User: Which surface of the target, a Nitrosopumilus output domain-containing protein from Nitrososphaerota, does this 90-residue minibinder cover?

Target: MASFSVHPEDNIDKAFLAFCIEIVLLRMGMPQYEKVVSKLEKDYKTHIPECDKNPEALKRVLQEIFGDAYGDILNEIKEEIGDVGSKKYYTDFIFAMTK

Starting binder: MSSRKEIKKRRRILREARDPIRKVMAQLREILKDPNKDDVDEFSDILDDLLAELDDLEDDADDEAAKELRAMKRAVRRLKDQFRQAAASR

Structure prediction before any mutation:
């Protein structure tokens, strides 16, 4: 996974990605959102704002909690990212979340 | 106390949060395409307005909707903090 720069645009992209993920998960419901946050912290010692550093942790947690609906969750995240998703930062993240 | 009336109210309140969040997301996508200092500073004010709108919705919410609105507000505050960090590093 590529290292992320401290340039202002990269920090804004990081914040936007985390917000996209948070909003999608909240739409699934508060209990499901809380399960994701708890499992990331308990099993991987990480949080949604840091998921760009370890997208595999987020992927495994979402697969465990949502099972067959994982693909739908990832598609909703892609939808929230929108047209900025063509930037390398986002394509790298989506590639890691896919495989 | 999950009466049908409470469920309808909860759905309405959470739906009403959706539009201001969509507006903020659209504005942030525009900033991400071509960031400049004026857009970054203006966006912080937009996030404060969003937080105020979510506060208003929370005042009308039942306990379940209020929990979700508080989680949304936490996400918005994180976004605002990251935005201010990005602006300060310029």
């Amino acid at each position: 996974m590529a290292s992320f720069s401290v340039h202002p645009e990269d920090n804004i992209d990081k914040a936007f990605l985390a917000f996209c993920i948070e909003i999608v998960l909240l739409r699934m419901g508060m209990p499901q959102y809380e399960k994701v946050v708890s499992k990331l912290e308990k099993d991987y010692k990480t949080h949604i704002p840091e998921c760009d550093k370890n997208p595999e942790a987020l992927k495994r947690v979402l697969q465990e909690i949502f099972g067959d609906a994982y693909g739908d969750i990832l598609n909703e995240i892609k939808e929230e990212i929108g047209d900025v998703g063509s930037k390398k930062y986002y394509t790298d993240f989506i590639f890691a979340m896919t495989k | 106390m999950s009466s049908r009336k409470e469920i309808k109210k909860r759905r309405r309140i959470l739906r009403e949060a959706r539009d201001p969040i969509r507006k903020v997301m659209a504005q942030l996508r525009e900033i991400l395409k071509d960031p400049n200092k004026d857009d970054v500073d203006e966006f912080s004010d937009i996030l404060d307005d969003l937080l105020a709108e979510l506060d208003d919705l929370e005042d009308d919410a039942d306990d379940e909707a209020a929990k979700e609105l508080r989680a949304m507000k936490r996400a918005v505050r994180r976004l605002k903090d990251q935005f201010r960090q990005a602006a300060a590093s310029r």

Expert: Its first and third helices cover a largely hydrophobic helical face, including target Ile12, Phe16, Phe19, Ile23, Leu26 and Met30, bordered by acidic Glu22, Glu34 and Asp83. All structures and binding effects here are computed predictions, not experimental findings.

User: The first candidate changes binder isoleucine 21 to tyrosine, lysine 33 to asparagine and alanine 75 to asparagine. The originals touch target Ile23, Asp83 and Val84, and Phe19 and Glu22, respectively. Is it a stronger binder?

Expert: No, it is predicted to be far weaker, with no reliable docking position. Crowding or losing the salt bridge to target Asp83 could contribute, but the mutations cannot be separated.

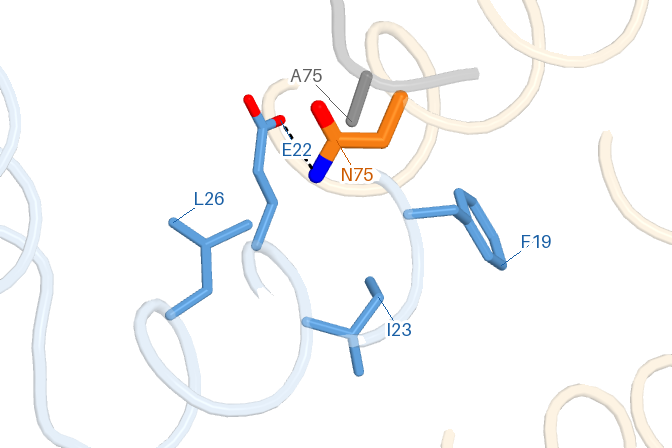
Alanine 75 to asparagine near target Phe19, Glu22, Ile23 and Leu26, with the old side chain gray, the new orange and target residues blue. Here and below, any dashes link polar atoms that lie close in one sampled model; some don't hold up in repeat predictions, and the text doesn't count them.

User: Are methionine 25 to leucine, lysine 33 to methionine and arginine 90 to lysine favourable together? Met25 touches target Phe16, Phe19 and Cys20, Lys33 meets Asp83 and Val84, and Arg90 touches Pro8.

Expert: No, the prediction is unfavourable. Leu25 keeps only the target phenylalanines, Met33 keeps Val84, and Lys90 finds no stable partner. The lost salt bridge is one plausible cause.

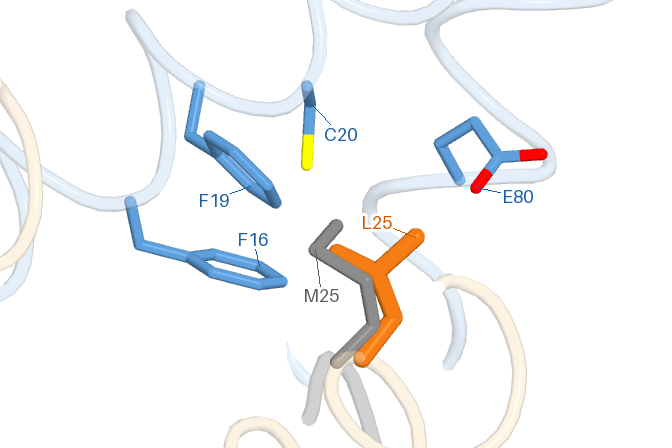
Methionine 25 to leucine beside target Phe16, Phe19, Cys20 and Glu80.

User: Binder Arg74 grazes target Met30. Which way would binding move with arginine 74 to alanine?

Expert: Probably nowhere; the prediction stays flat. Alanine makes no lasting contact, suggesting a peripheral position. The starting design remains the current lead.

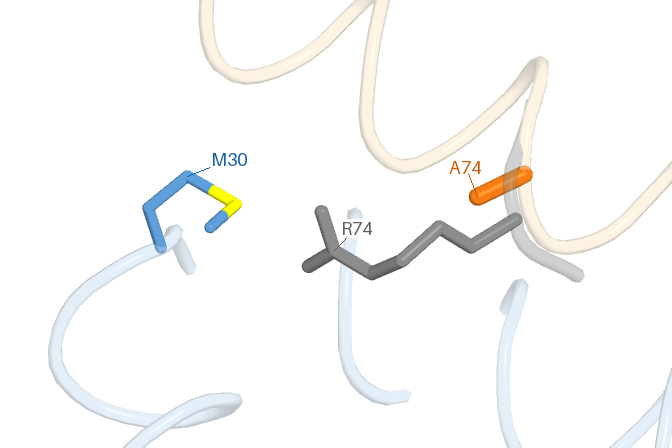
Arginine 74 to alanine near target Met30.

User: Binder Val76 rests against target Phe19. Does valine 76 to phenylalanine make a stronger binder?

Expert: No, predicted binding is far weaker, and the complex cannot be modelled confidently. There is probably too little room for a ring.

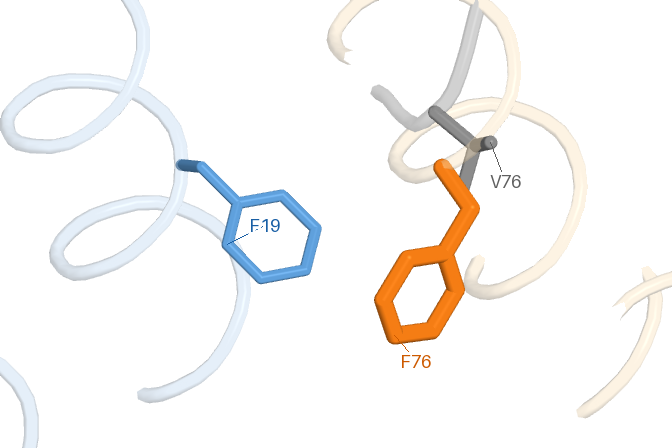
Valine 76 to phenylalanine beside target Phe19.

User: Is arginine 29 to valine favourable? The arginine touches target Phe16 and Val84 and hydrogen-bonds to the backbone of Glu80 and Ile81.

Expert: No, it is predicted to be highly unfavourable, leaving no dependable binding arrangement. Valine lacks the reach and hydrogen-bond donors that likely anchor arginine to those backbone carbonyls.

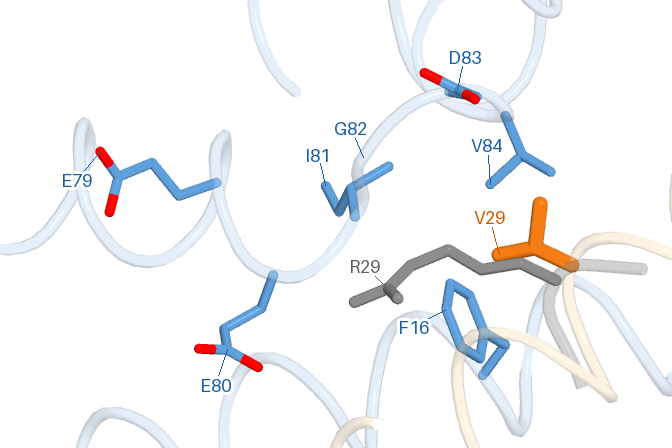
Arginine 29 to valine near target Phe16 and the stretch from Glu79 to Val84.

User: Where would leucine 28 to valine, alanine 71 to methionine and alanine 75 to valine take binding? The originals contact target Phe16, Leu26 and Met30, and Phe19 and Glu22, respectively.

Expert: Sharply downward, in the prediction. Those contacts persist and Met71 adds target Tyr33, so contacts alone do not explain it. Enlarging the alanines may hold the helices apart.

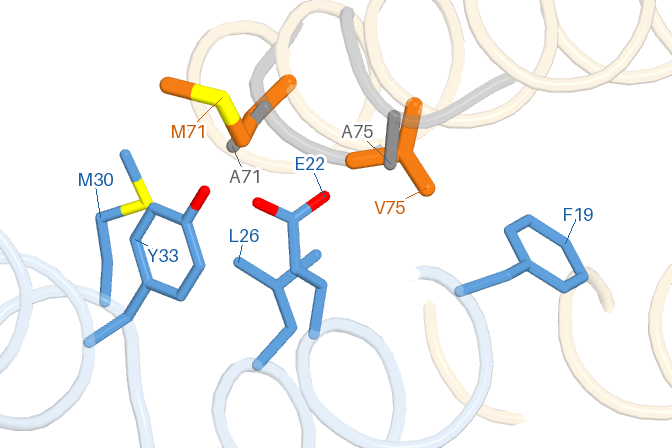
Alanine 71 to methionine and alanine 75 to valine against target Phe19, Glu22, Leu26, Met30 and Tyr33.

User: Another candidate combines leucine 32 to phenylalanine, lysine 67 to arginine and methionine 72 to phenylalanine. Leu32 touches target Ile12, Asp13, Phe16 and Val84, Lys67 meets Met30 and Glu34, and Met72 brushes Leu26. Is it stronger?

Expert: No, it is modelled as much weaker. Phe72 settles against target Ile23 and Leu26, but Phe32 loses Asp13 and Arg67 loses the Glu34 salt bridge. Binder Arg29 also leaves target Phe16, suggesting that added bulk disturbs the fit.

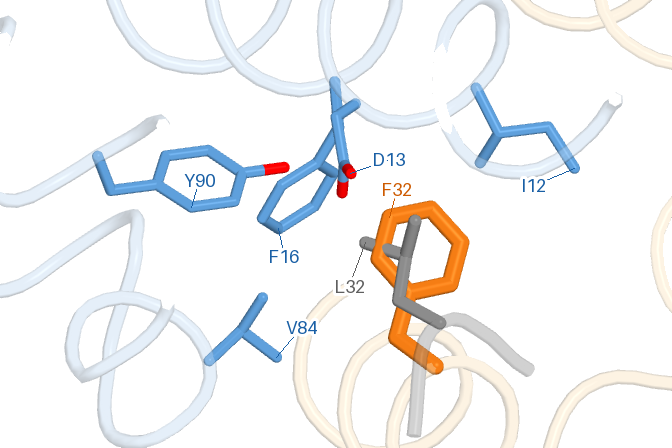
Leucine 32 to phenylalanine among target Ile12, Asp13, Phe16, Val84 and Tyr90.

User: Is combining isoleucine 21 to tyrosine, leucine 32 to serine and arginine 78 to alanine favourable? Ile21 touches target Ile23, Leu32 sits in that same patch, and Arg78 pairs with Glu22.

Expert: No, the prediction is very unfavourable, with no trustworthy placement. Serine may leave the hydrophobic patch unfilled, though Tyr21, now in a second poorly placed candidate, is also suspect.

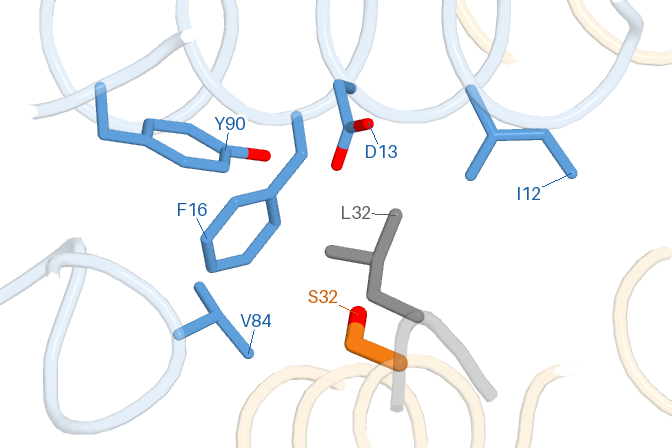
Leucine 32 to serine near target Ile12, Asp13, Phe16, Val84 and Tyr90, with the variant overlaid on the earlier pose.

User: Which way would methionine 25 to isoleucine, serine 89 to glutamine and arginine 90 to methionine move binding? Met25 touches target Phe16, Phe19 and Cys20, while Ser89 grazes Pro8 and Arg90 rests on it.

Expert: Upward, by prediction, so this becomes the current lead. Ile25 keeps both target phenylalanines, Gln89 brushes Pro8 and Asn11, and Met90 keeps Pro8. Binder Arg29 gains target Gly82 and a hydrogen bond to the Glu79 backbone. The helix may sit better, but no single mutation can be credited.

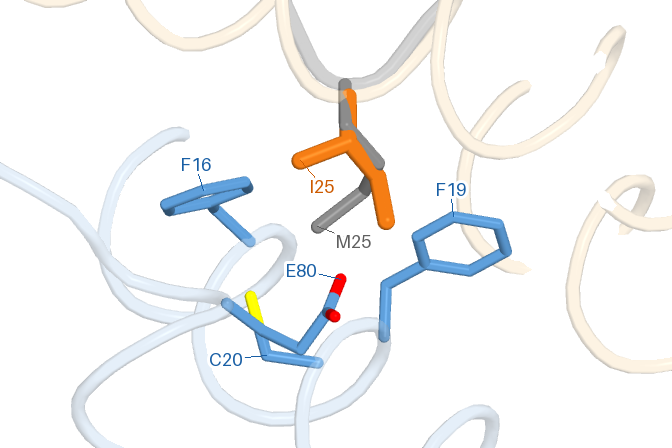
Methionine 25 to isoleucine beside target Phe16, Phe19, Cys20 and Glu80.

User: Do alanine 75 to glutamate, phenylalanine 83 to asparagine and alanine 86 to isoleucine give a stronger candidate? Ala75 touches target Phe19 and Glu22, Phe83 touches Ile12, and Ala86 touches Pro8 and Ile12.

Expert: No, a far weaker one is predicted. The binder shifts: Glu75 hydrogen-bonds to target His47 and touches Pro49, while Asn83 and Ile86 leave Ile12. Repulsion from target Glu22 and lost hydrophobic cover may both contribute.

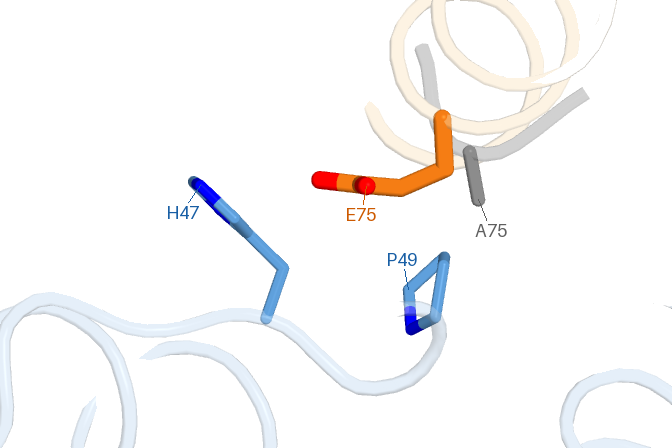
Alanine 75 to glutamate near target His47 and Pro49, with the old binder overlaid on the new pose.

User: Binder Arg78 forms a salt bridge with target Glu22 and touches Pro49. Is arginine 78 to isoleucine favourable?

Expert: It is predicted to be neutral and is not kept. Isoleucine retains target Pro49 without the salt bridge, which may contribute little at this edge.

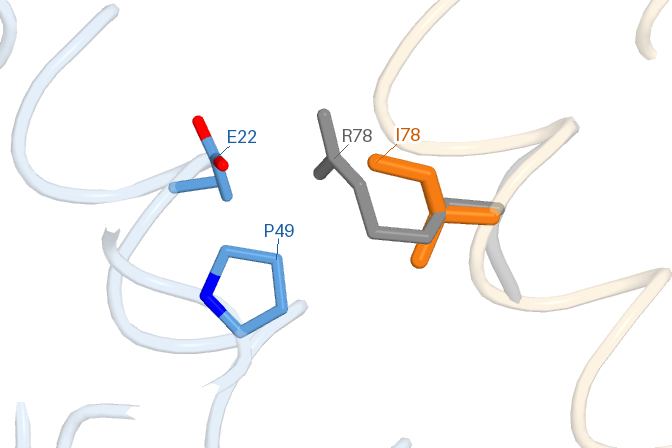
Arginine 78 to isoleucine near target Glu22 and Pro49.

User: And which way would binding go with arginine 78 to phenylalanine, replacing those same contacts?

Expert: Probably nowhere; the prediction is level, so arginine stays. The ring touches target Ala15 and Pro49, perhaps offsetting the lost charge pair.

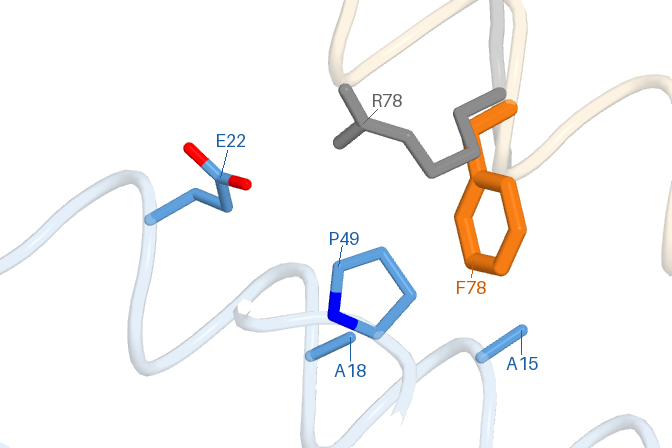
Arginine 78 to phenylalanine near target Ala15, Ala18, Glu22 and Pro49.

User: Is a candidate with isoleucine 25 to methionine, leucine 28 to valine and leucine 79 to phenylalanine stronger? Ile25 touches target Phe16 and Phe19, Leu28 touches Phe16, and Leu79 touches Ala15 and Phe19.

Expert: No, it is predicted to be equivalent and is not adopted. Those contacts remain and Phe79 adds target Phe16, possibly compensating for the smaller Val28. That valine is tolerable in this company, which casts more suspicion on the enlarged alanines earlier.

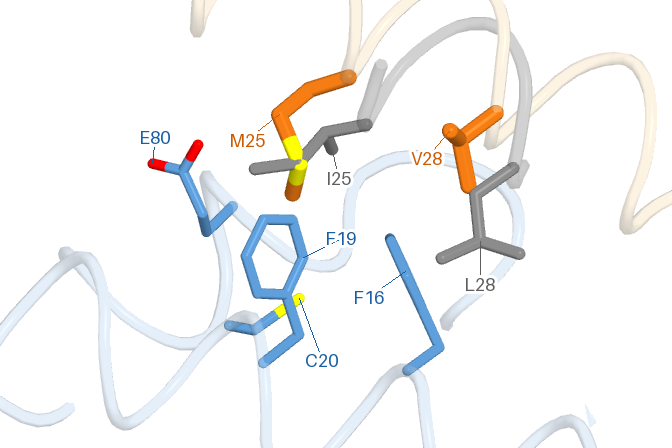
Isoleucine 25 to methionine and leucine 28 to valine beside target Phe16, Phe19, Cys20 and Glu80.

User: Binder Arg18 only skims target Arg27. Is arginine 18 to tyrosine favourable?

Expert: Yes, the prediction is favourable, making this the current lead. Tyrosine lies against target Ile23, Leu26 and Arg27 and hydrogen-bonds to the Leu26 backbone. It likely helps by covering hydrophobic surface and removing a positive charge beside another.

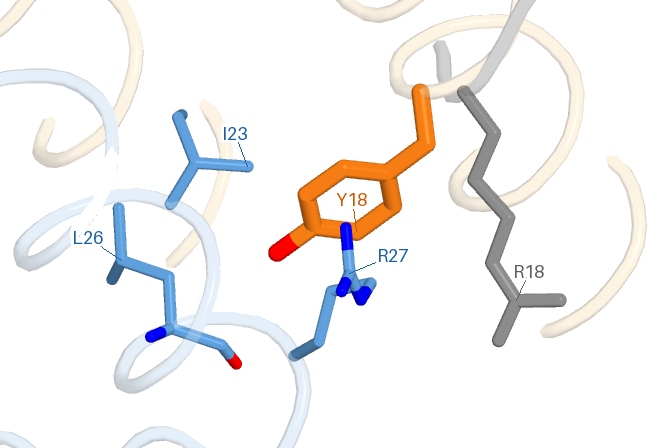
Arginine 18 to tyrosine beside target Ile23, Leu26 and Arg27.

User: Binder Glu68 touches target Met30. Where would glutamate 68 to tryptophan send binding?

Expert: Downward, in the prediction. Tryptophan touches target Leu26 and Met30 and hydrogen-bonds to the Leu26 backbone, but binder Tyr18 loses that same bond and its contact with target Ile23. The rings appear to compete for one spot.

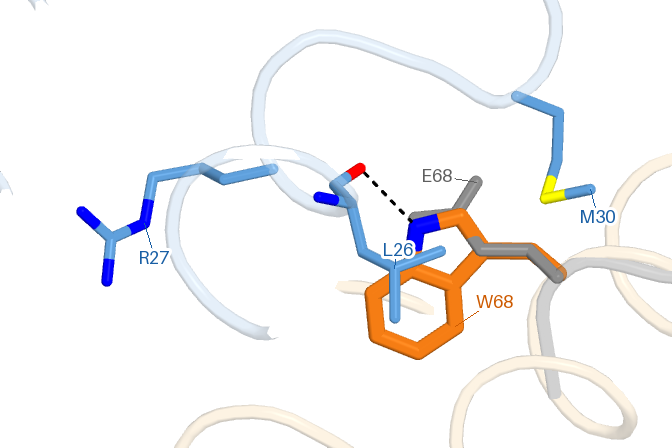
Glutamate 68 to tryptophan near target Leu26, Arg27 and Met30.

User: Binder Asp39, on the second helix, has no regular target partner. Does aspartate 39 to methionine make a stronger binder?

Expert: No, predicted binding is equivalent, presumably because methionine also stays clear of the target. Aspartate remains.

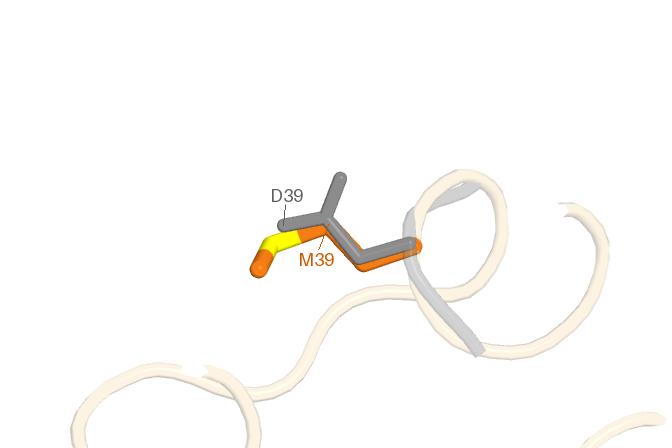
Aspartate 39 to methionine, with no target residue close enough to draw.

User: Which design is best overall?

Expert: The current lead, carrying arginine 18 to tyrosine, methionine 25 to isoleucine, serine 89 to glutamine and arginine 90 to methionine. It is predicted to bind far better than the start, with a confidently modelled interface.

Final binder: MSSRKEIKKRRRILREAYDPIRKVIAQLREILKDPNKDDVDEFSDILDDLLAELDDLEDDADDEAAKELRAMKRAVRRLKDQFRQAAAQM

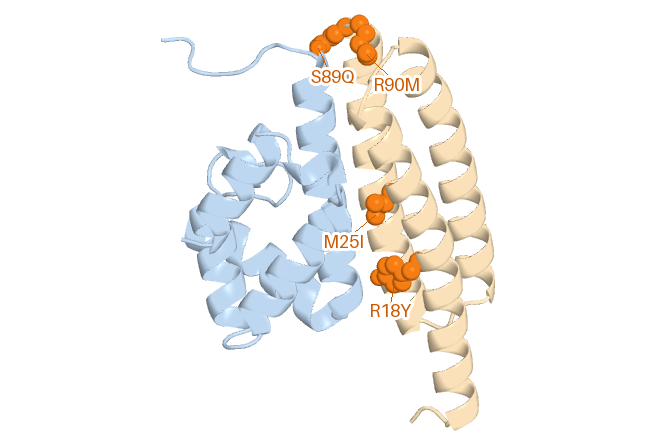
The final complex, with the target pale blue, the binder pale orange and side chains differing from the start as orange spheres.

User: What does this target want from a binder?

Expert: The predictions favour snug hydrophobic side chains at binder positions 21, 25, 28, 32, 76, 79 and 83, covering target Ile12, Phe16, Phe19 and Ile23. Single mutations support arginine at binder position 29, reaching the target backbone at Glu80 and Ile81, tyrosine at 18 beside target Leu26, and valine over phenylalanine at 76.

Less certainly, since the evidence comes from combined mutations, they favour keeping binder Ala71, Ala75 and Leu32, along with Lys33 and Lys67 opposite target Asp83 and Glu34. Binder positions 39, 74 and 78 tolerate the changes tried. The predictions argue against bulk where the helices sit close, polar replacements over the hydrophobic face, and a second large ring competing with binder Tyr18.